Engineer: An aspartate flanked by hydrophobic residues marks this site on our target, a DUF488 domain-containing protein. The target sequence is: MVKIYTAQIAKWRKCKELGVPLIDTTVKSGIKTFAPSWDIVSRVKAGTLSEVGYTEQYLAMMRVSFSNNKEEWLALLRDNEAIAIACYCTAGKFCHRYLLVDYLVKVCEHFGIAYELCGEIQ

The starting nanobody is: EVQLVESGGRLVRTGGSLRLSCAASGSTISGYLMGWFRQAPGKEREVVALIHRDGRQTWHADFVKGRFTISRDNAKNTVYLQMNSLKPEDTAVYYCAALDSDLARFYWGQGTQVTVSS

Modelled complex:
Amino acid sequence: MVKIYTAQIAKWRKCKELGVPLIDTTVKSGIKTFAPSWDIVSRVKAGTLSEVGYTEQYLAMMRVSFSNNKEEWLALLRDNEAIAIACYCTAGKFCHRYLLVDYLVKVCEHFGIAYELCGEIQ
Amino acid sequence: EVQLVESGGRLVRTGGSLRLSCAASGSTISGYLMGWFRQAPGKEREVVALIHRDGRQTWHADFVKGRFTISRDNAKNTVYLQMNSLKPEDTAVYYCAALDSDLARFYWGQGTQVTVSS
């Protein structure tokens, strides 16, 4: 079973205290497998891509990422008792970490991996 | 295909409360991340709240945090938005949405109008 949290990158010390690996999914420093592109981040910040459009494009990227990097995705879910999906956005800001969690859950369900959604690390 | 119908939108005064409902048909909501979005005149549709398929993890936008609460009842195939401490800036059409993350697409309801008067 894997416990799935979300976190701000700034909460890395709290993640360490809880024994929860922080998974950096940011564009700049994060694991590219799970990160959005600079293109869609730039466009949403500029107001030329809606939150709906961002969601659809990010998840389309994750679909391709899973197809190309299946073993990395499955290792993340199988080899950890807990993970914290992290980005720079403050809690309550629109952020891909919430979308990635939903995709991870669908992967868990498809592959028979037990999971628990644990919410945002404070 | 999941089909979504919102209800409960009406005129309320500032400080009032309202509960929106979203009844689903054609498919169960148990397999979907569900959400409430809103669209004010001249603005783009924006996310208000999301709730994961088991109802245990939720997210709320900062502009409604502490005032609105999303919930779901998978047995009744229904999603709710409890709206408290309403403000005139909450005036919008509110849409229920189901996200199919595999297909990277939303299924939308027709919307329900919420109007908050001074």

Analyst: Every structure here is modeled, and every effect on binding is an estimate that no experiment has checked. Numbering is sequential along each chain, without an antibody scheme.

Engineer: Is L33E, in the binder's CDR1, predicted to make it stickier?

Analyst: No, far less sticky. Leucine rests against target D102, while the glutamate variant has no reliable docked position. Repulsion between the two acids is a likely cause.

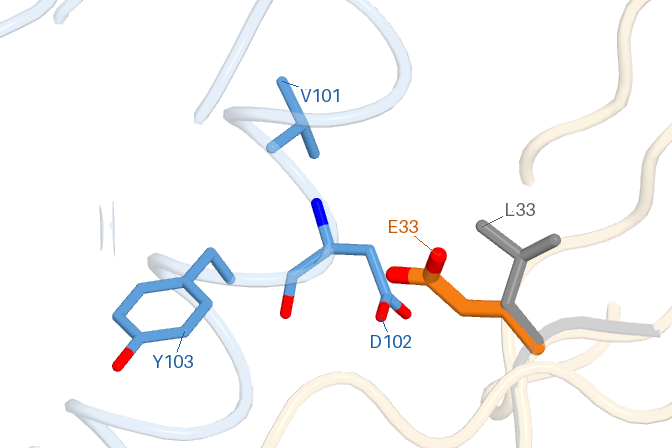
L33E is overlaid on the earlier pose near target V101, D102 and Y103, with the old side chain gray, the new orange and target residues blue. In every panel, a dashed line is a polar contact in that particular model; the discussion ignores those that don't recur across predictions.

Engineer: Judge H52F in CDR2 with D102A in CDR3: does predicted binding drop?

Analyst: No, it climbs, and this becomes the reference. Histidine touches target V101 and L117; phenylalanine touches Y98 and V101, plausibly suiting that hydrophobic patch. Binder A102 gives up a salt bridge to target K106 but still touches it and keeps the backbone hydrogen bond to target R63. Neither mutation can be credited alone.

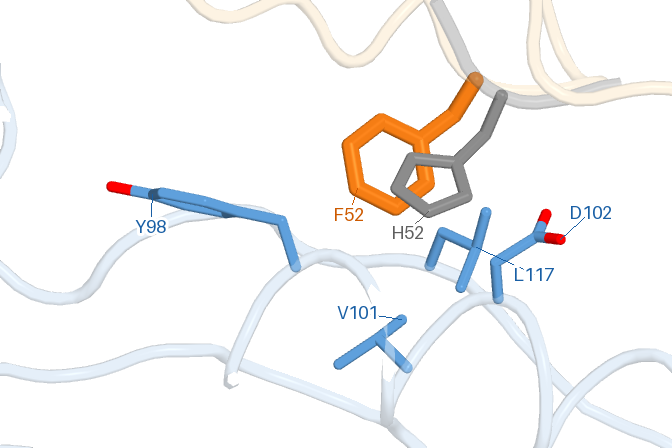
H52F is shown with target Y98, V101, D102 and L117.

Engineer: Would D54T in CDR2 hurt the modeled grip?

Analyst: Yes, it would weaken it greatly. Aspartate lies against target L117, which the branched threonine only grazes.

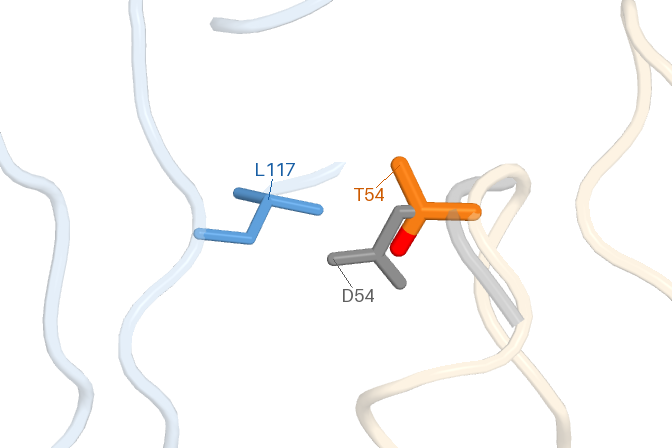
D54T is shown beside target L117.

Engineer: Should S101D in CDR3 make the binder stickier?

Analyst: No, it is predicted to be much less sticky. Serine hydrogen-bonds to target D102, whereas aspartate brings a like charge there, probably repelling it. Contact with target L59 disappears, as does binder R53's salt bridge to target E109.

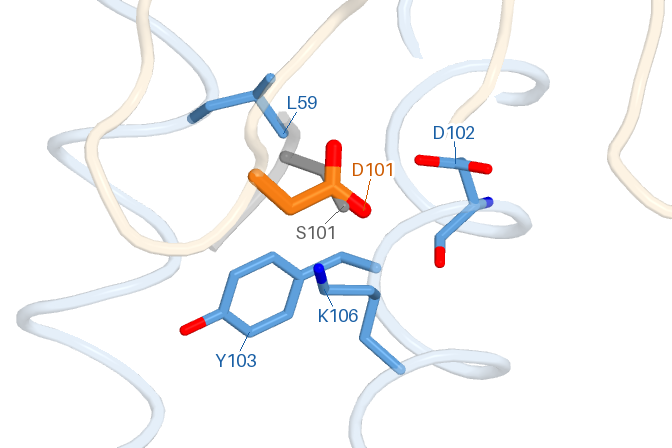
S101D is shown with target L59, D102, Y103 and K106.

Engineer: Judge L50D in CDR2: does computed binding drop?

Analyst: Yes, steeply. Leucine sits against target F94, and with aspartate no dependable complex emerges. Burying a charge against that ring is probably costly.

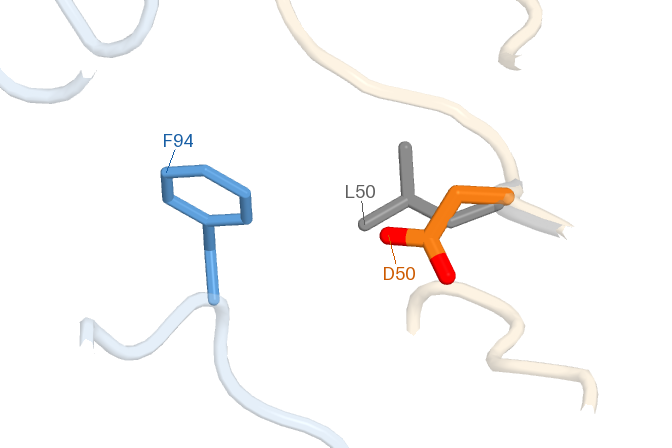
L50D is overlaid on the earlier pose beside target F94.

Engineer: Would L50I hurt the predicted grip?

Analyst: Yes, it would weaken it. Both isomers touch target F94, so the contacts don't explain the loss.

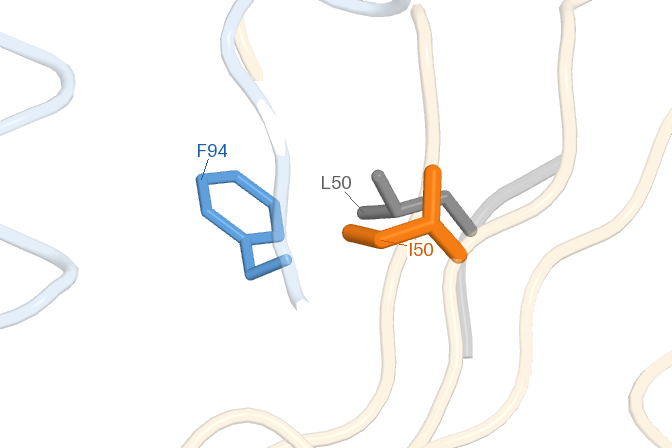
L50I is shown beside target F94.

Engineer: Does G31F in CDR1 make the modeled binder stickier?

Analyst: No, about equally sticky, so glycine stays. A glancing contact with target K106 becomes a hydrogen bond from the binder's backbone, while binder A104 loses target A60. These changes may cancel.

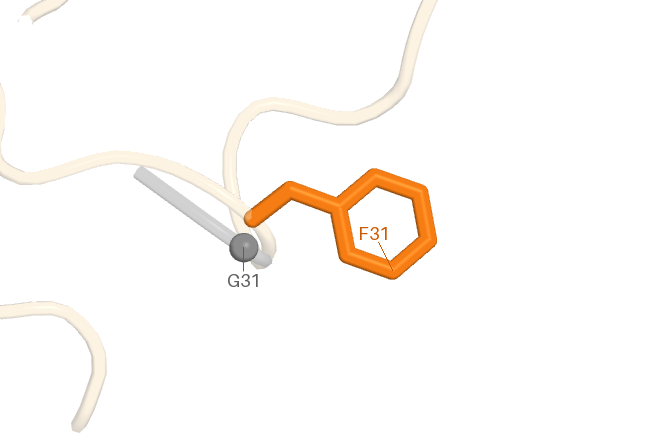
G31F is shown with no target residue close enough to draw.

Engineer: Judge D54L: does predicted binding drop?

Analyst: Yes, it drops. Although hydrophobic, leucine loses aspartate's contact with target L117 and finds no lasting partner. Binder A104 also leaves target A60.

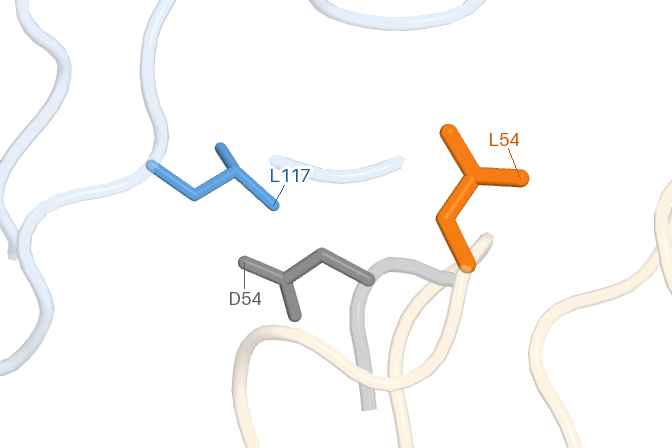
D54L is shown with target L117.

Engineer: Would F106L in CDR3 hurt the computed grip?

Analyst: No, it would improve it, giving a new reference. Phenylalanine spans target V52, T55 and E56, while leucine touches only T55. Binder framework residues E44 and R45 now reach target S50 and V52, respectively, perhaps because the framework can settle closer.

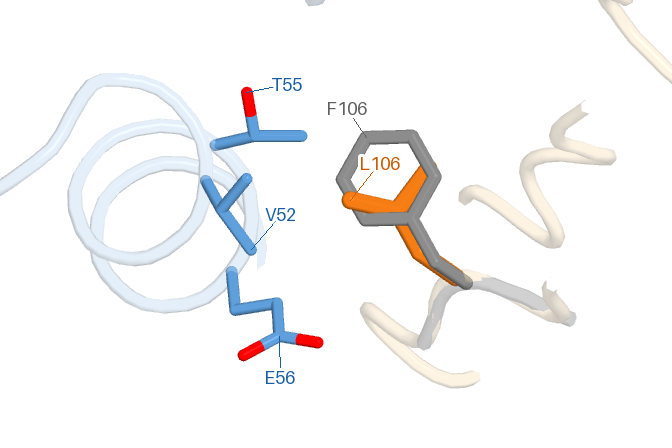
F106L is shown with target V52, T55 and E56.

Engineer: Is S101T expected to make the binder stickier?

Analyst: No, about equally sticky, and serine stays. Threonine keeps the hydrogen bond to target D102 and the packing against target L59 and Y103. Retaining a hydroxyl seems to suffice, despite some shifted contacts elsewhere.

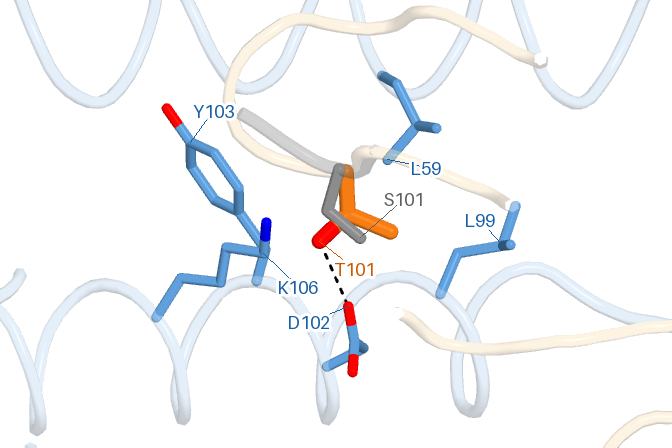
S101T is shown with target L59, L99, D102, Y103 and K106.

Engineer: Judge R53F in CDR2: does modeled binding drop?

Analyst: Yes, it drops. Arginine forms salt bridges with target D102 and E109. Phenylalanine lies against target V105, Y115 and L117, which apparently cannot replace that charge pairing. Binder D100 also loses its salt bridge to target K106.

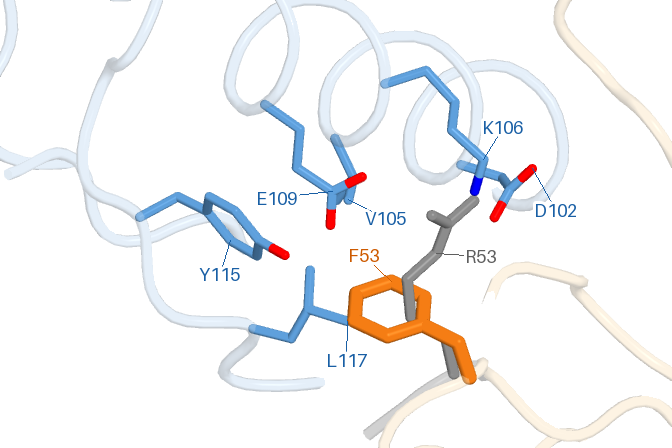
R53F is shown with target D102, V105, K106, E109, Y115 and L117.

Engineer: Would A102G with L106F hurt the predicted grip?

Analyst: Yes, severely. Glycine keeps the backbone hydrogen bond to target R63. Phenylalanine regains target V52 and E56, but binder E44 and R45 lose their contacts. Undoing F106L probably explains part of the loss, and glycine may loosen the loop.

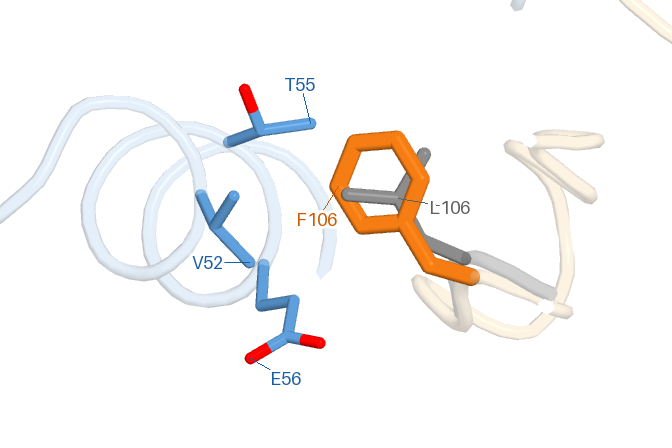
L106F is shown with target V52, T55 and E56.

Engineer: Does L33R with L99V in CDR3 make the modeled binder stickier?

Analyst: No, far less sticky. In the reference, binder L33 meets target D102, and binder L99 meets target T55 and L59. The variant cannot be placed reliably, even though arginine could in principle pair with the acid. Either mutation could be responsible.

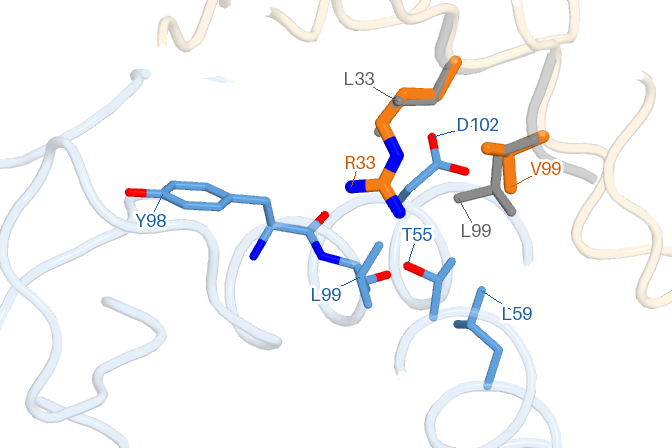
L33R and L99V are overlaid on the earlier pose near target T55, L59, Y98, L99 and D102.

Engineer: Judge Q57M in CDR2: does computed binding drop?

Analyst: No, it climbs, and methionine joins the reference. It keeps glutamine's packing against target L117 and G119 without the hydrogen bond to the G119 backbone, so a flexible nonpolar chain may suit this spot. Binder F52 gains contact with target D102, while binder G31 loses a backbone hydrogen bond to target K106.

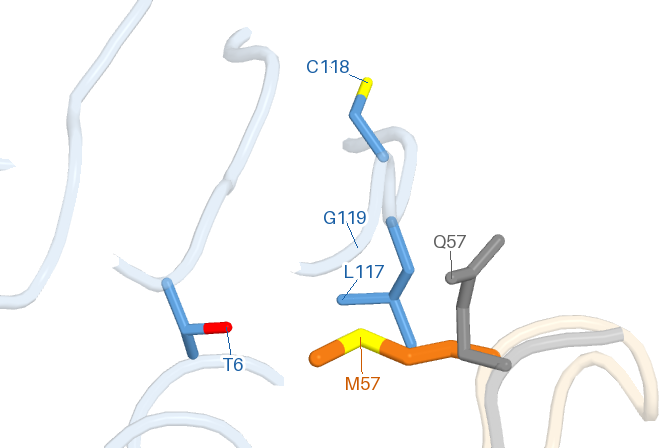
Q57M is shown with target T6, L117, C118 and G119.

Engineer: Would D54I hurt the expected grip?

Analyst: Yes, it would weaken it sharply. Isoleucine loses target L117 and merely brushes target E109, while binder L106 loses target T55. As with threonine, branching near the backbone may fit this loop poorly.

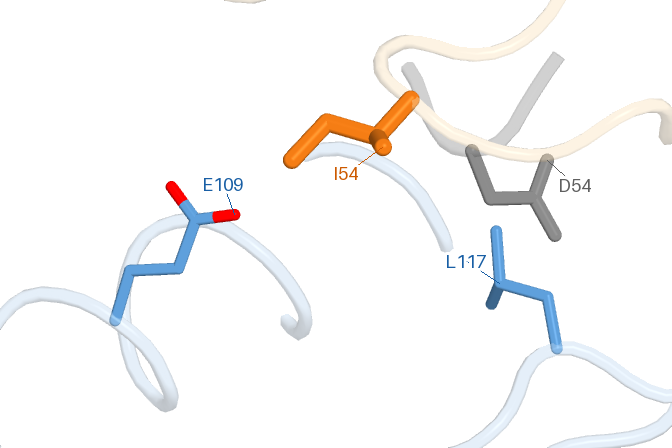
D54I is shown with target E109 and L117.

Engineer: Is L106H predicted to make the binder stickier?

Analyst: No, about equally sticky, so leucine stays. Histidine keeps target T55, adds V52 and hydrogen-bonds to E56, but binder R45 loses target V52. Extra local contacts bring no clear net gain.

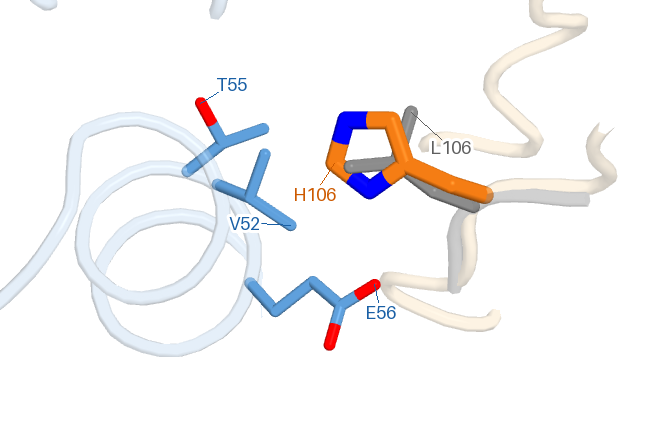
L106H is shown with target V52, T55 and E56.

Engineer: Judge L106N: does modeled binding drop?

Analyst: Yes, by a lot. Where leucine presses against target T55, asparagine only skims that helix, and binder L99 loses target T55 and L59. A small polar side chain may leave its neighbor unsupported.

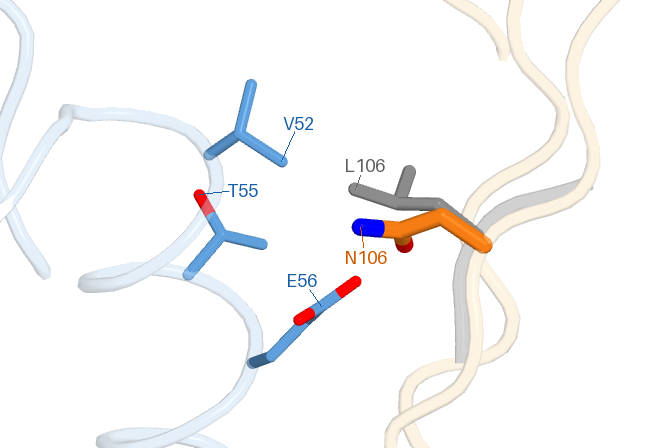
L106N is shown with target V52, T55 and E56.

Engineer: Would D54M with L99N hurt the predicted grip?

Analyst: Yes, greatly. Methionine trades target L117 for faint contact with E109 and Y115. Asparagine gives up packing against target T55 and L59, only grazing L59 and D102. Binder D100 loses its salt bridge and binder S101 some packing, suggesting a disturbed CDR3, though the two mutations' effects can't be separated.

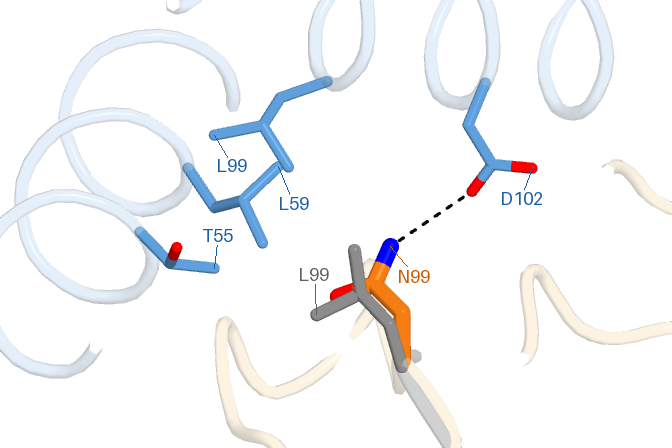
L99N is shown with target T55, L59, L99 and D102.

Engineer: Which design comes out best overall?

Analyst: The one carrying H52F, Q57M, D102A and F106L. It is predicted to bind far better than the start, with a confidently modeled interface. Its sequence is: EVQLVESGGRLVRTGGSLRLSCAASGSTISGYLMGWFRQAPGKEREVVALIFRDGRMTWHADFVKGRFTISRDNAKNTVYLQMNSLKPEDTAVYYCAALDSALARLYWGQGTQVTVSS

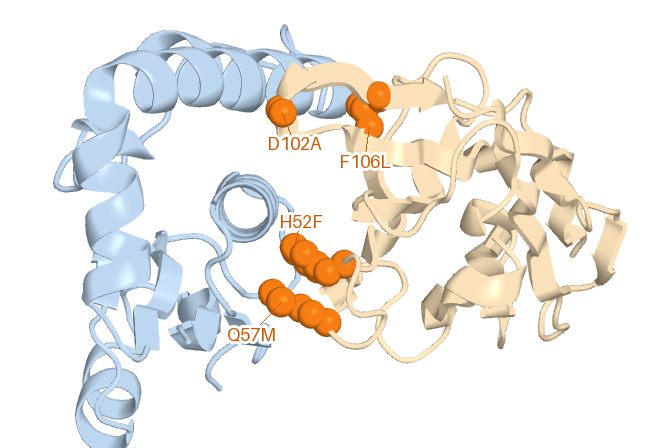
The final complex shows the target in pale blue and the binder in pale orange, with side chains that differ from the start as orange spheres.

Engineer: What does this target want from a binder?

Analyst: Around target D102, the predictions favor binder L33 for packing, a small hydroxyl side chain at 101 for hydrogen bonding, and R53 for salt bridges to that acid and target E109.

They favor nonpolar cover nearby: binder L50 on target F94, M57 on target L117, and F52 on target Y98 and V101, though F52 is assessed only alongside A102. Binder L99 and L106 cover the helix bearing target T55, with histidine comparable at 106. Binder F37, V47, W59, D62 and W108 also make contacts, but no trial varies them.

The predictions argue against acids at binder positions 33, 50 and 101, isoleucine at 50, phenylalanine at 53, and asparagine or phenylalanine at 106. They also favor keeping binder D54, perhaps for loop shape, since every replacement tried fares worse despite the hydrophobic target residue beside it.